User: The target is a Rho termination factor N-terminal domain-containing protein from Bacteria candidate phyla, and the binder is a 64-residue minibinder.

Target sequence: MANIQLIQSKLSQELRQIASEYSISDSFLENKPELISMILKSKSMEAKKEKQSWFDLLPVMSPEQMEKLVDILTREQQKLVEIEKKYEQKKIDVINNYVQRFNESSYQNKIFQLKQNEAIHEQKDAEEADQLLNNL

Starting binder: SYMPQYLAELARLKRLKAELKAFKKAGDTDDAAETALKVELSEMKIKVLGLKVKIEIKKALNNN

Backbone model:
């Protein structure tokens, strides 16, 4: 069972609710909150069972094994940042394409409206001219 | 006992290595890199579990 007070003081707000779903040693929350955060954020261990298994193993790992775990998770975090940047750029590209197409459509609609208004005015002018001629 | 976890992780590692080989052959570098991280984690967990299993077997033999 995770200590709610340590979770709130040691972990970022985005991780607090997720962390409460796990059994995490107070000692590791207090002394290695960065490692706990990396495990909680990891996509390579997405399943709750997998993350809990790692939390259960931390107390029996050597310092060398913990350093290797930190290295692996750090490399994953760097890859996740790269993936997020690519995704954001793709979203920007899609939005810009949509805005360009919308502006082109809106411009064509304005041109169409102006041409219709001109035709209406020309017809009204022709009708008025006919009325004037008939009254000579 | 750590034995069931150890055996399950050995099976998982075999599956992950097959997936990694398939992603590399397909040229899917992002999936291959993600799977390679999972392989590293699995290999590390196997080392930790293997030591615990070895100790459990040793203790059982000494008590019998």
């Amino acid at each position: 069972m995770a200590n709610i007070q340590l979770i709130q003081s040691k972990l970022s707000q985005e991780l607090r609710q997720i962390a409460s779903e796990y059994s995490i040693s107070d000692s590791f929350l207090e002394n290695k909150p960065e490692l706990i955060s990396m495990i909680l954020k990891s996509k390579s261990m997405e399943a709750k069972k997998e993350k809990q298994s790692w939390f259960d193993l931390l107390p029996v790992m050597s310092p060398e094994q913990m350093e290797k775990l930190v290295d692996i998770l750090t490399r994953e975090q760097q890859k996740l940042v790269e993936i997020e940047k690519k995704y954001e750029q793709k979203k920007i590209d899609v939005i810009n394409n949509y805005v360009q197409r919308f502006n082109e459509s809106s411009y064509q609609n304005k041109i169409f409206q102006l041409k219709q208004n001109e035709a209406i005015h020309e017809q009204k002018d022709a009708e008025e001219a006919d009325q004037l001629l008939n009254n000579l | 006992s750590y034995m069931p976890q150890y055996l399950a992780e050995l099976a998982r590692l075999k599956r992950l290595k097959a997936e990694l080989k398939a992603f590399k052959k397909a040229g899917d570098t992002d999936d291959a890199a993600e799977t390679a991280l999972k392989v590293e984690l699995s290999e590390m967990k196997i080392k930790v579990l293997g030591l615990k299993v070895k100790i459990e077997i040793k203790k059982a033999l000494n008590n019998n």

How does this design sit on the target?

Reply: Every structure and binding verdict here comes from computation, not from experiment. The binder rests mainly on its second helix. At the center, binder Leu41 lies against target Met45, Trp54 and Ile72, while binder Met44 nestles among target Trp54, Gln65, Lys68 and Leu69. Binder Leu37, Lys38, Val48 and Lys52 extend the contact in both directions.

Salt bridges link binder Arg12 and Lys45 to target Glu50, binder Glu40 to target Arg75, and binder Asp30 to target Lys86. Like charges also meet: binder Glu9 is near target Glu50, and binder Lys47 near target Lys68.

User: What does the binder change Val48→Glu do?

Reply: Predicted affinity is lower, so the starting design remains the baseline. Val48, on the second helix, rests against target Met61, whereas the glutamate variant has no reliable placement. A charged group probably suits that nonpolar neighbor poorly.

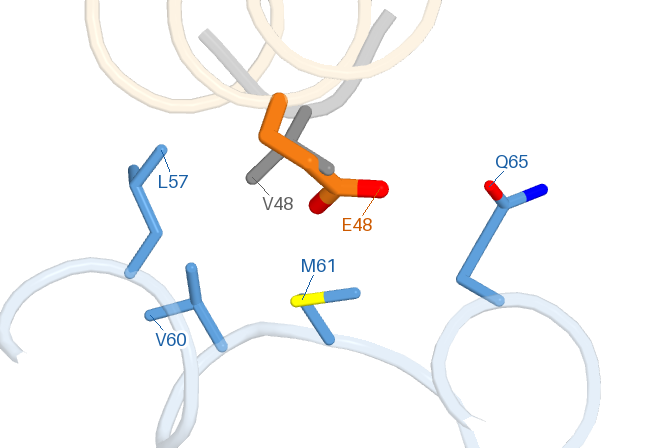
Val48→Glu near target Leu57, Val60, Met61 and Gln65, with the old side chain gray, the new one orange and target residues blue. Only one of the repeated predictions is pictured each time, with dashes for its possible hydrogen bonds; some don't hold up in repeat predictions, and the text doesn't count them.

User: How about Leu41→Phe?

Reply: It scores about level with the baseline, and leucine stays. The ring keeps leucine's contacts with target Met45, Trp54 and Ile72 and also reaches Ser44, Leu69 and Leu73. There seems to be room for a larger hydrophobic group, but the added contact brings no clear benefit.

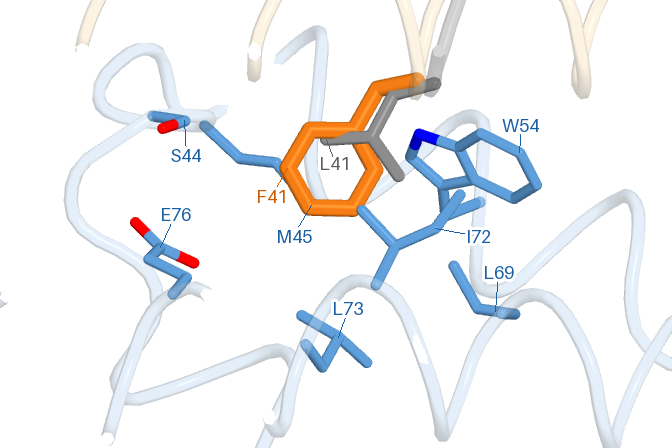
Leu41→Phe among target Met45, Trp54, Leu69, Ile72 and Leu73.

User: And Leu49→Thr?

Reply: The predicted effect is positive, making this the new baseline. On the second helix, Leu49 only grazes target Leu57, while threonine settles against it. The shorter, branched side chain may fit that surface more easily.

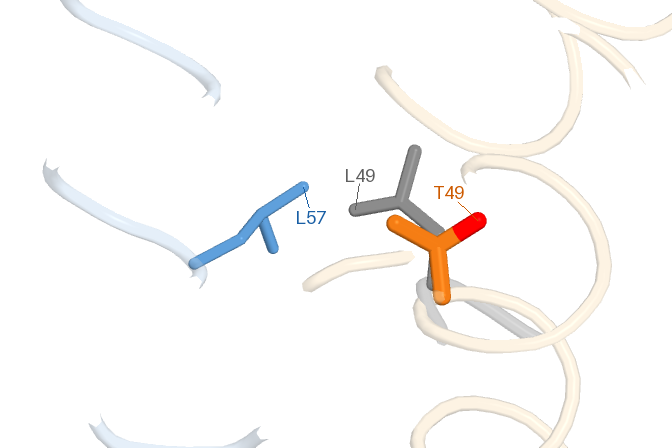
Leu49→Thr beside target Leu57.

User: What happens with Met44→Leu?

Reply: It scores far below the baseline and is dropped. Methionine fits among target Trp54, Gln65, Lys68 and Leu69; with leucine, the binder's position becomes uncertain. Both are hydrophobic, so the site probably depends on methionine's reach and flexible, unbranched shape.

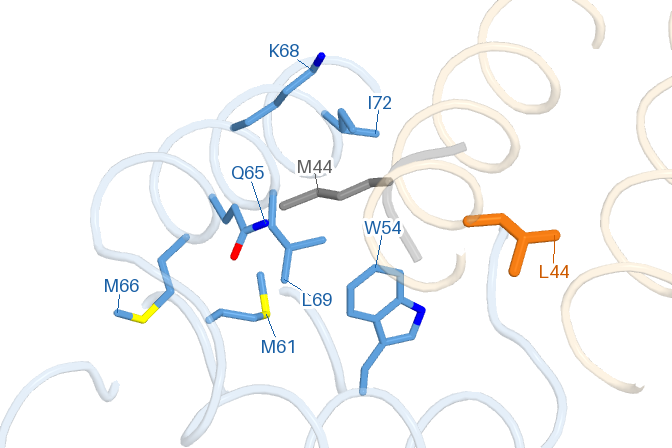
Met44→Leu, overlaid on the earlier design's pose, with target Trp54, Gln65, Lys68 and Leu69.

User: How does Glu40→Gln fare?

Reply: Predicted affinity is much lower, so glutamate stays. From the second helix, Glu40 leans on target Ile72 and pairs with target Arg75. Glutamine has nearly the same shape but no charge, and gives no dependable complex, which suggests that the salt bridge matters.

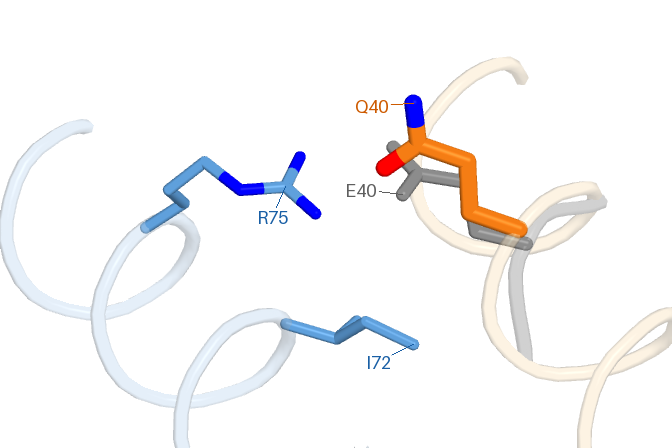
Glu40→Gln, overlaid on the earlier design's pose, with target Ile72 and Arg75.

User: What about Met44→Asp?

Reply: This variant is far inferior by the score and is set aside. No convincing arrangement replaces methionine's fit against target Trp54 and Leu69. Although target Lys68 is nearby, a short acid presumably cannot fill the space and is costly to bury.

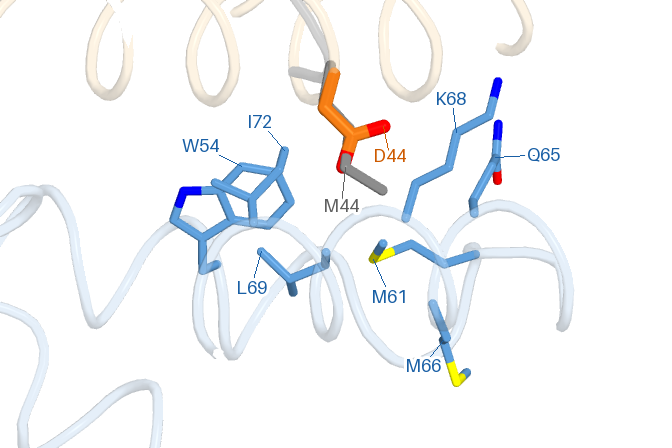
Met44→Asp among target Trp54, Gln65, Lys68 and Leu69.

User: The next step is Val48→Asn. What follows?

Reply: The predicted effect is strongly negative, and valine remains. In this baseline it touches target Met61 and Gln65, while the asparagine variant cannot be placed with confidence. Even a neutral polar group seems unwelcome, so charge alone is unlikely to explain the glutamate result.

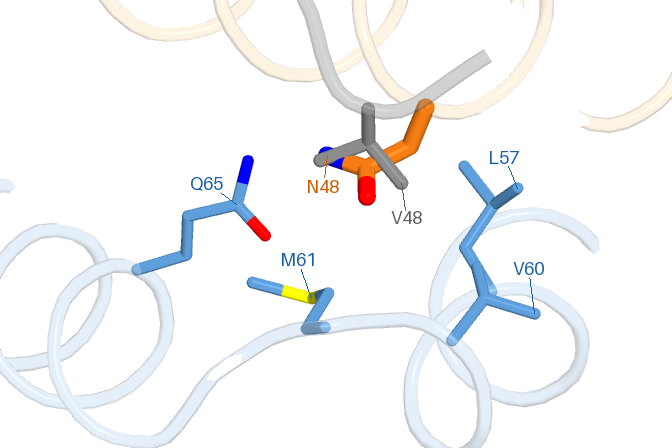
Val48→Asn near target Leu57, Val60, Met61 and Gln65.

User: What does Arg12→Thr do?

Reply: It scores well below the baseline and is not kept. Arg12, on the first helix, only brushes target Ser44 and Glu50 in this baseline's model, yet threonine leaves the docking unresolved. Such light contact does not explain so large a drop, though lost attraction to Glu50 may contribute.

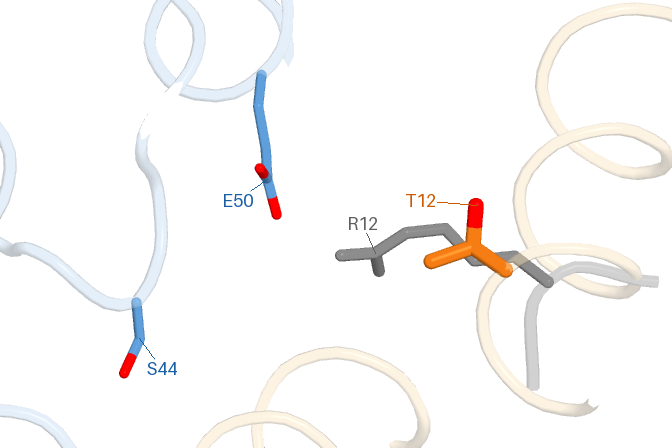
Arg12→Thr near target Ser44 and Glu50.

User: And Leu37→Ile?

Reply: Predicted affinity is higher, and Ile37 joins Thr49 in the baseline. Either side chain lies against target Glu76, but binder Ala33, a turn earlier on the second helix, now meets target Lys79. Branching closer to the backbone may let this stretch sit more snugly.

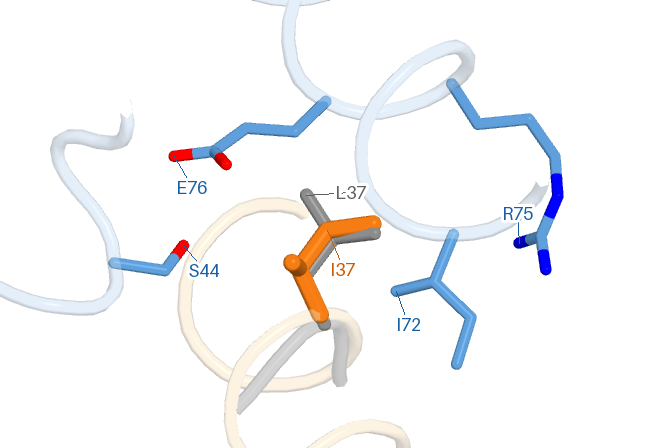
Leu37→Ile near target Ser44, Ile72, Arg75 and Glu76.

User: How does Lys38→Tyr compare?

Reply: By the score it is far inferior, so lysine is retained. Lys38, on the second helix, rests on target Ser44, and the tyrosine variant finds no trustworthy fit. The ring may be too bulky, or the positive charge may be useful near target Glu46.

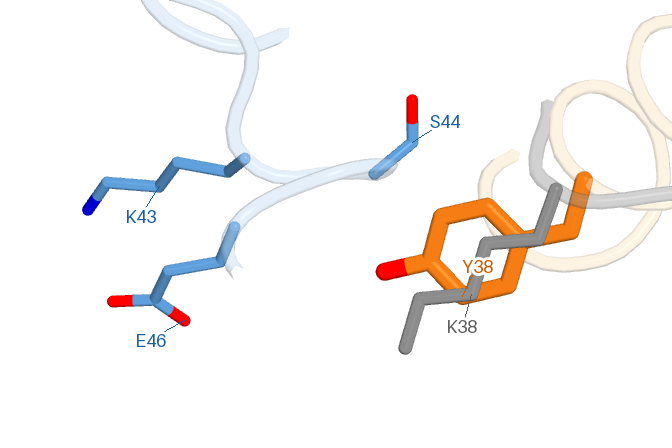
Lys38→Tyr beside target Lys43, Ser44 and Glu46.

User: What comes of Arg12→Ile?

Reply: The predicted effect is negative, leaving the baseline unchanged. Here Arg12 forms a salt bridge with target Glu50, whereas isoleucine makes no lasting contact. Binder Tyr2 also loses touch with target Leu57, suggesting that arginine helps hold the first helix against the target.

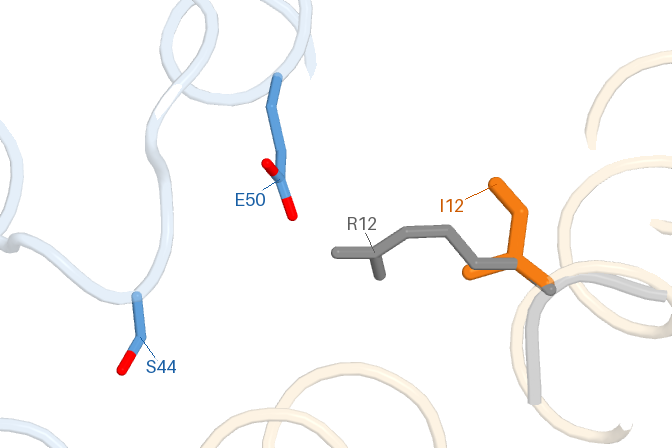
Arg12→Ile near target Ser44 and Glu50.

User: What about Lys45→Ser?

Reply: Predicted affinity is far lower, and the change is discarded. From the second helix, Lys45 pairs with target Glu50, hydrogen-bonds to Ser53 and lies across Trp54 and Leu57. Serine keeps only the Trp54 contact. Binder Gln5 gains a hydrogen bond to target Ser53, but binder Tyr2 and Thr49 both leave target Leu57. Serine is probably too short to support this patch.

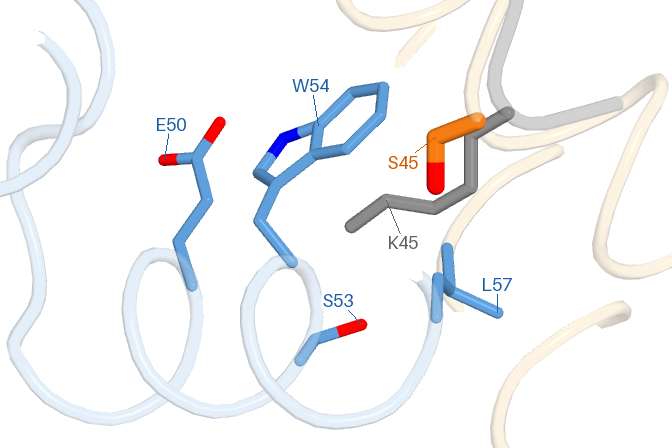
Lys45→Ser with target Glu50, Ser53, Trp54 and Leu57.

User: How does Arg12→His turn out?

Reply: It scores far below the baseline, so arginine stays. The bridge to target Glu50 disappears, and histidine finds no stable partner. Binder Leu41 picks up target Leu73, but binder Tyr2 and Thr49 lose target Leu57. Like threonine and isoleucine, histidine apparently lacks the reach and steady positive charge that suit this position.

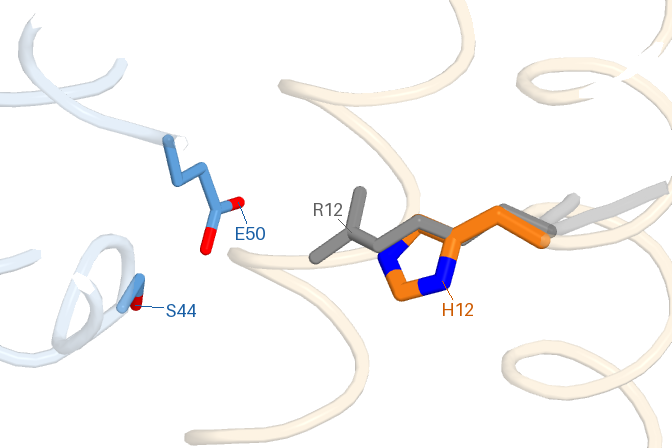
Arg12→His near target Ser44 and Glu50.

User: And Leu41→His?

Reply: This step has a large negative predicted effect and is not carried forward. Leucine sits against target Met45, Trp54 and Ile72, while histidine yields no well-defined complex. Since phenylalanine is tolerated, polarity is a likelier cause than ring size.

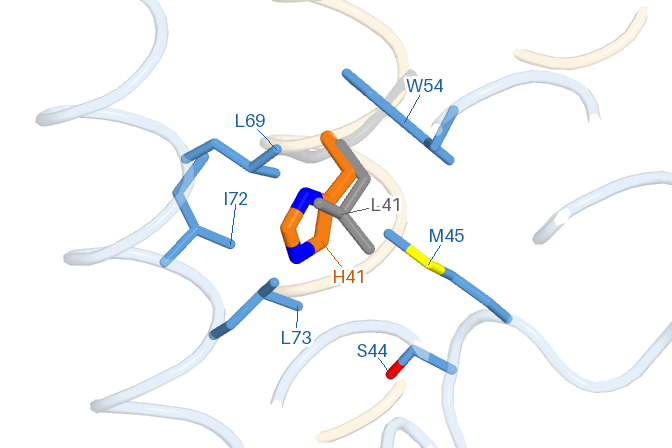
Leu41→His, overlaid on the earlier design's pose, with target Met45, Trp54 and Ile72.

User: What does Lys47→Asp do?

Reply: It is superior by the score and becomes the baseline. Lys47, on the second helix, puts a positive charge near target Lys68. Aspartate makes only glancing contact with that residue, so the gain probably reflects relief of repulsion more than a new, firm pairing.

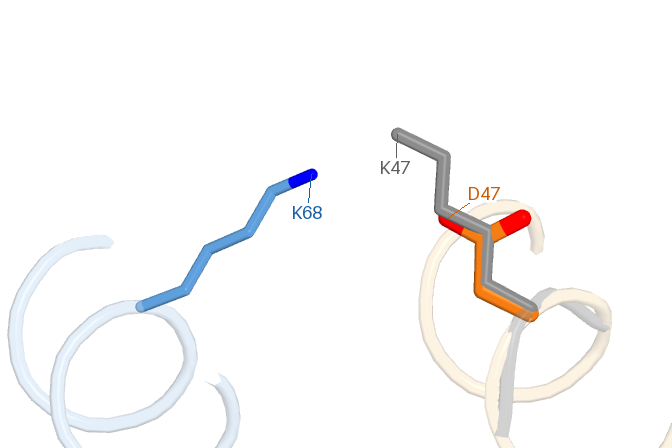
Lys47→Asp beside target Lys68.

User: How about Val48→His?

Reply: Predicted affinity is much lower, and valine is kept. Its contact with target Met61 gives way to an uncertain binding arrangement. Together with glutamate and asparagine, this points to a preference for a compact, nonpolar side chain.

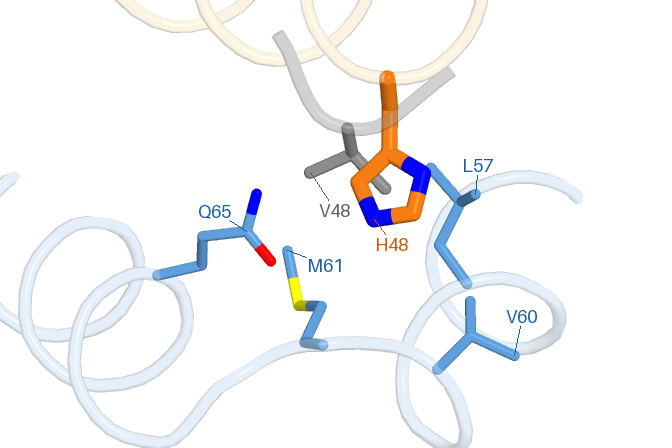
Val48→His near target Leu57, Val60, Met61 and Gln65.

User: What happens with Lys45→Met?

Reply: The predicted effect is roughly neutral, so the baseline keeps lysine. Methionine gives up the polar links to target Glu50 and Ser53 but still covers Trp54 and Leu57. Meanwhile, binder Val48 gains target Leu57, and binder Leu41 loses target Trp54. Set beside serine, this suggests that lysine's long hydrocarbon stem matters more than its charged tip.

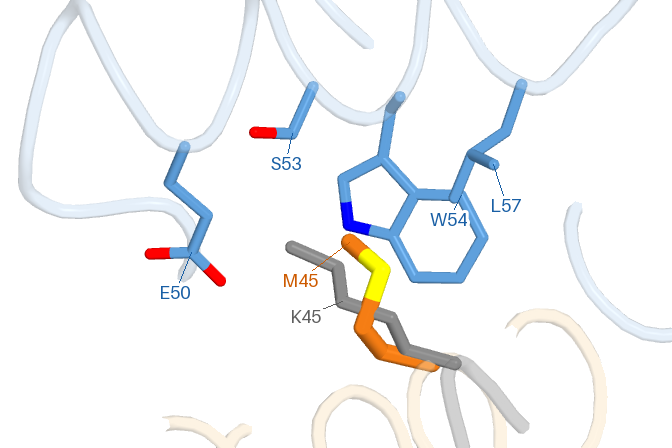
Lys45→Met with target Glu50, Ser53, Trp54 and Leu57.

User: And Lys52→Met?

Reply: It scores above the baseline and is adopted. Both side chains reach from the second helix to target Val60. The partner is unchanged, but an uncharged chain plausibly suits that hydrophobic surface better.

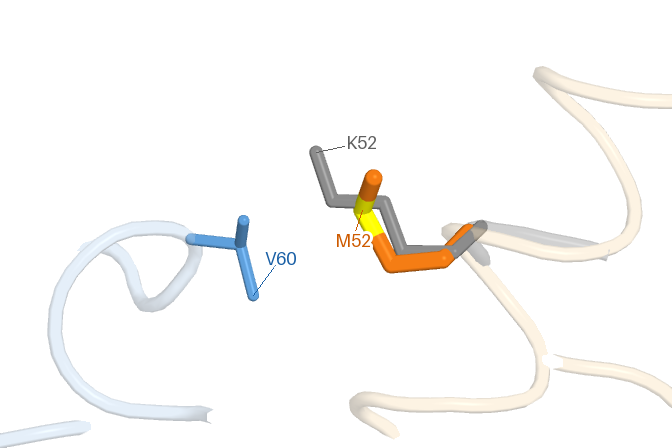
Lys52→Met beside target Val60.

User: Which design ranks highest overall?

Reply: The one carrying Leu37→Ile/Lys47→Asp/Leu49→Thr/Lys52→Met. It scores far above the start, and its interface is predicted with confidence.

Final binder: SYMPQYLAELARLKRLKAELKAFKKAGDTDDAAETAIKVELSEMKIDVTGLMVKIEIKKALNNN

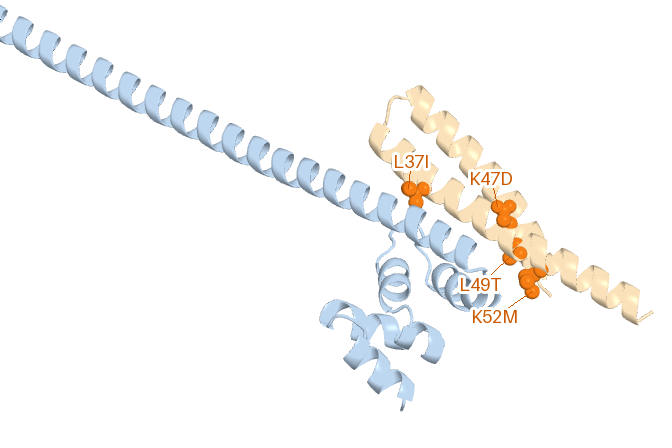
The whole final complex, with the target pale blue, the binder pale orange and side chains that differ from the start as orange spheres.

User: What does this target want from a binder?

Reply: The predictions favor a helix with a hydrophobic center facing target Trp54. On the binder, that means flexible methionine at 44, leucine or phenylalanine at 41, compact valine at 48, and a long chain, lysine or methionine, at 45. Around that center, they favor binder Ile37 against target Glu76, binder Thr49 against target Leu57, and binder Met52 against target Val60.

At the rim they favor complementary charges: binder Arg12 for target Glu50, binder Glu40 for target Arg75, and binder Asp47 near target Lys68. In the final model, binder Lys38 also pairs with target Glu46, and binder Asp30, which is never varied, with target Lys86.

The predictions argue against polar side chains at binder positions 41, 44 and 48, leucine at 44, a very short residue at 45, tyrosine at 38, a positive charge at 47, and removing the charge at 12 or 40.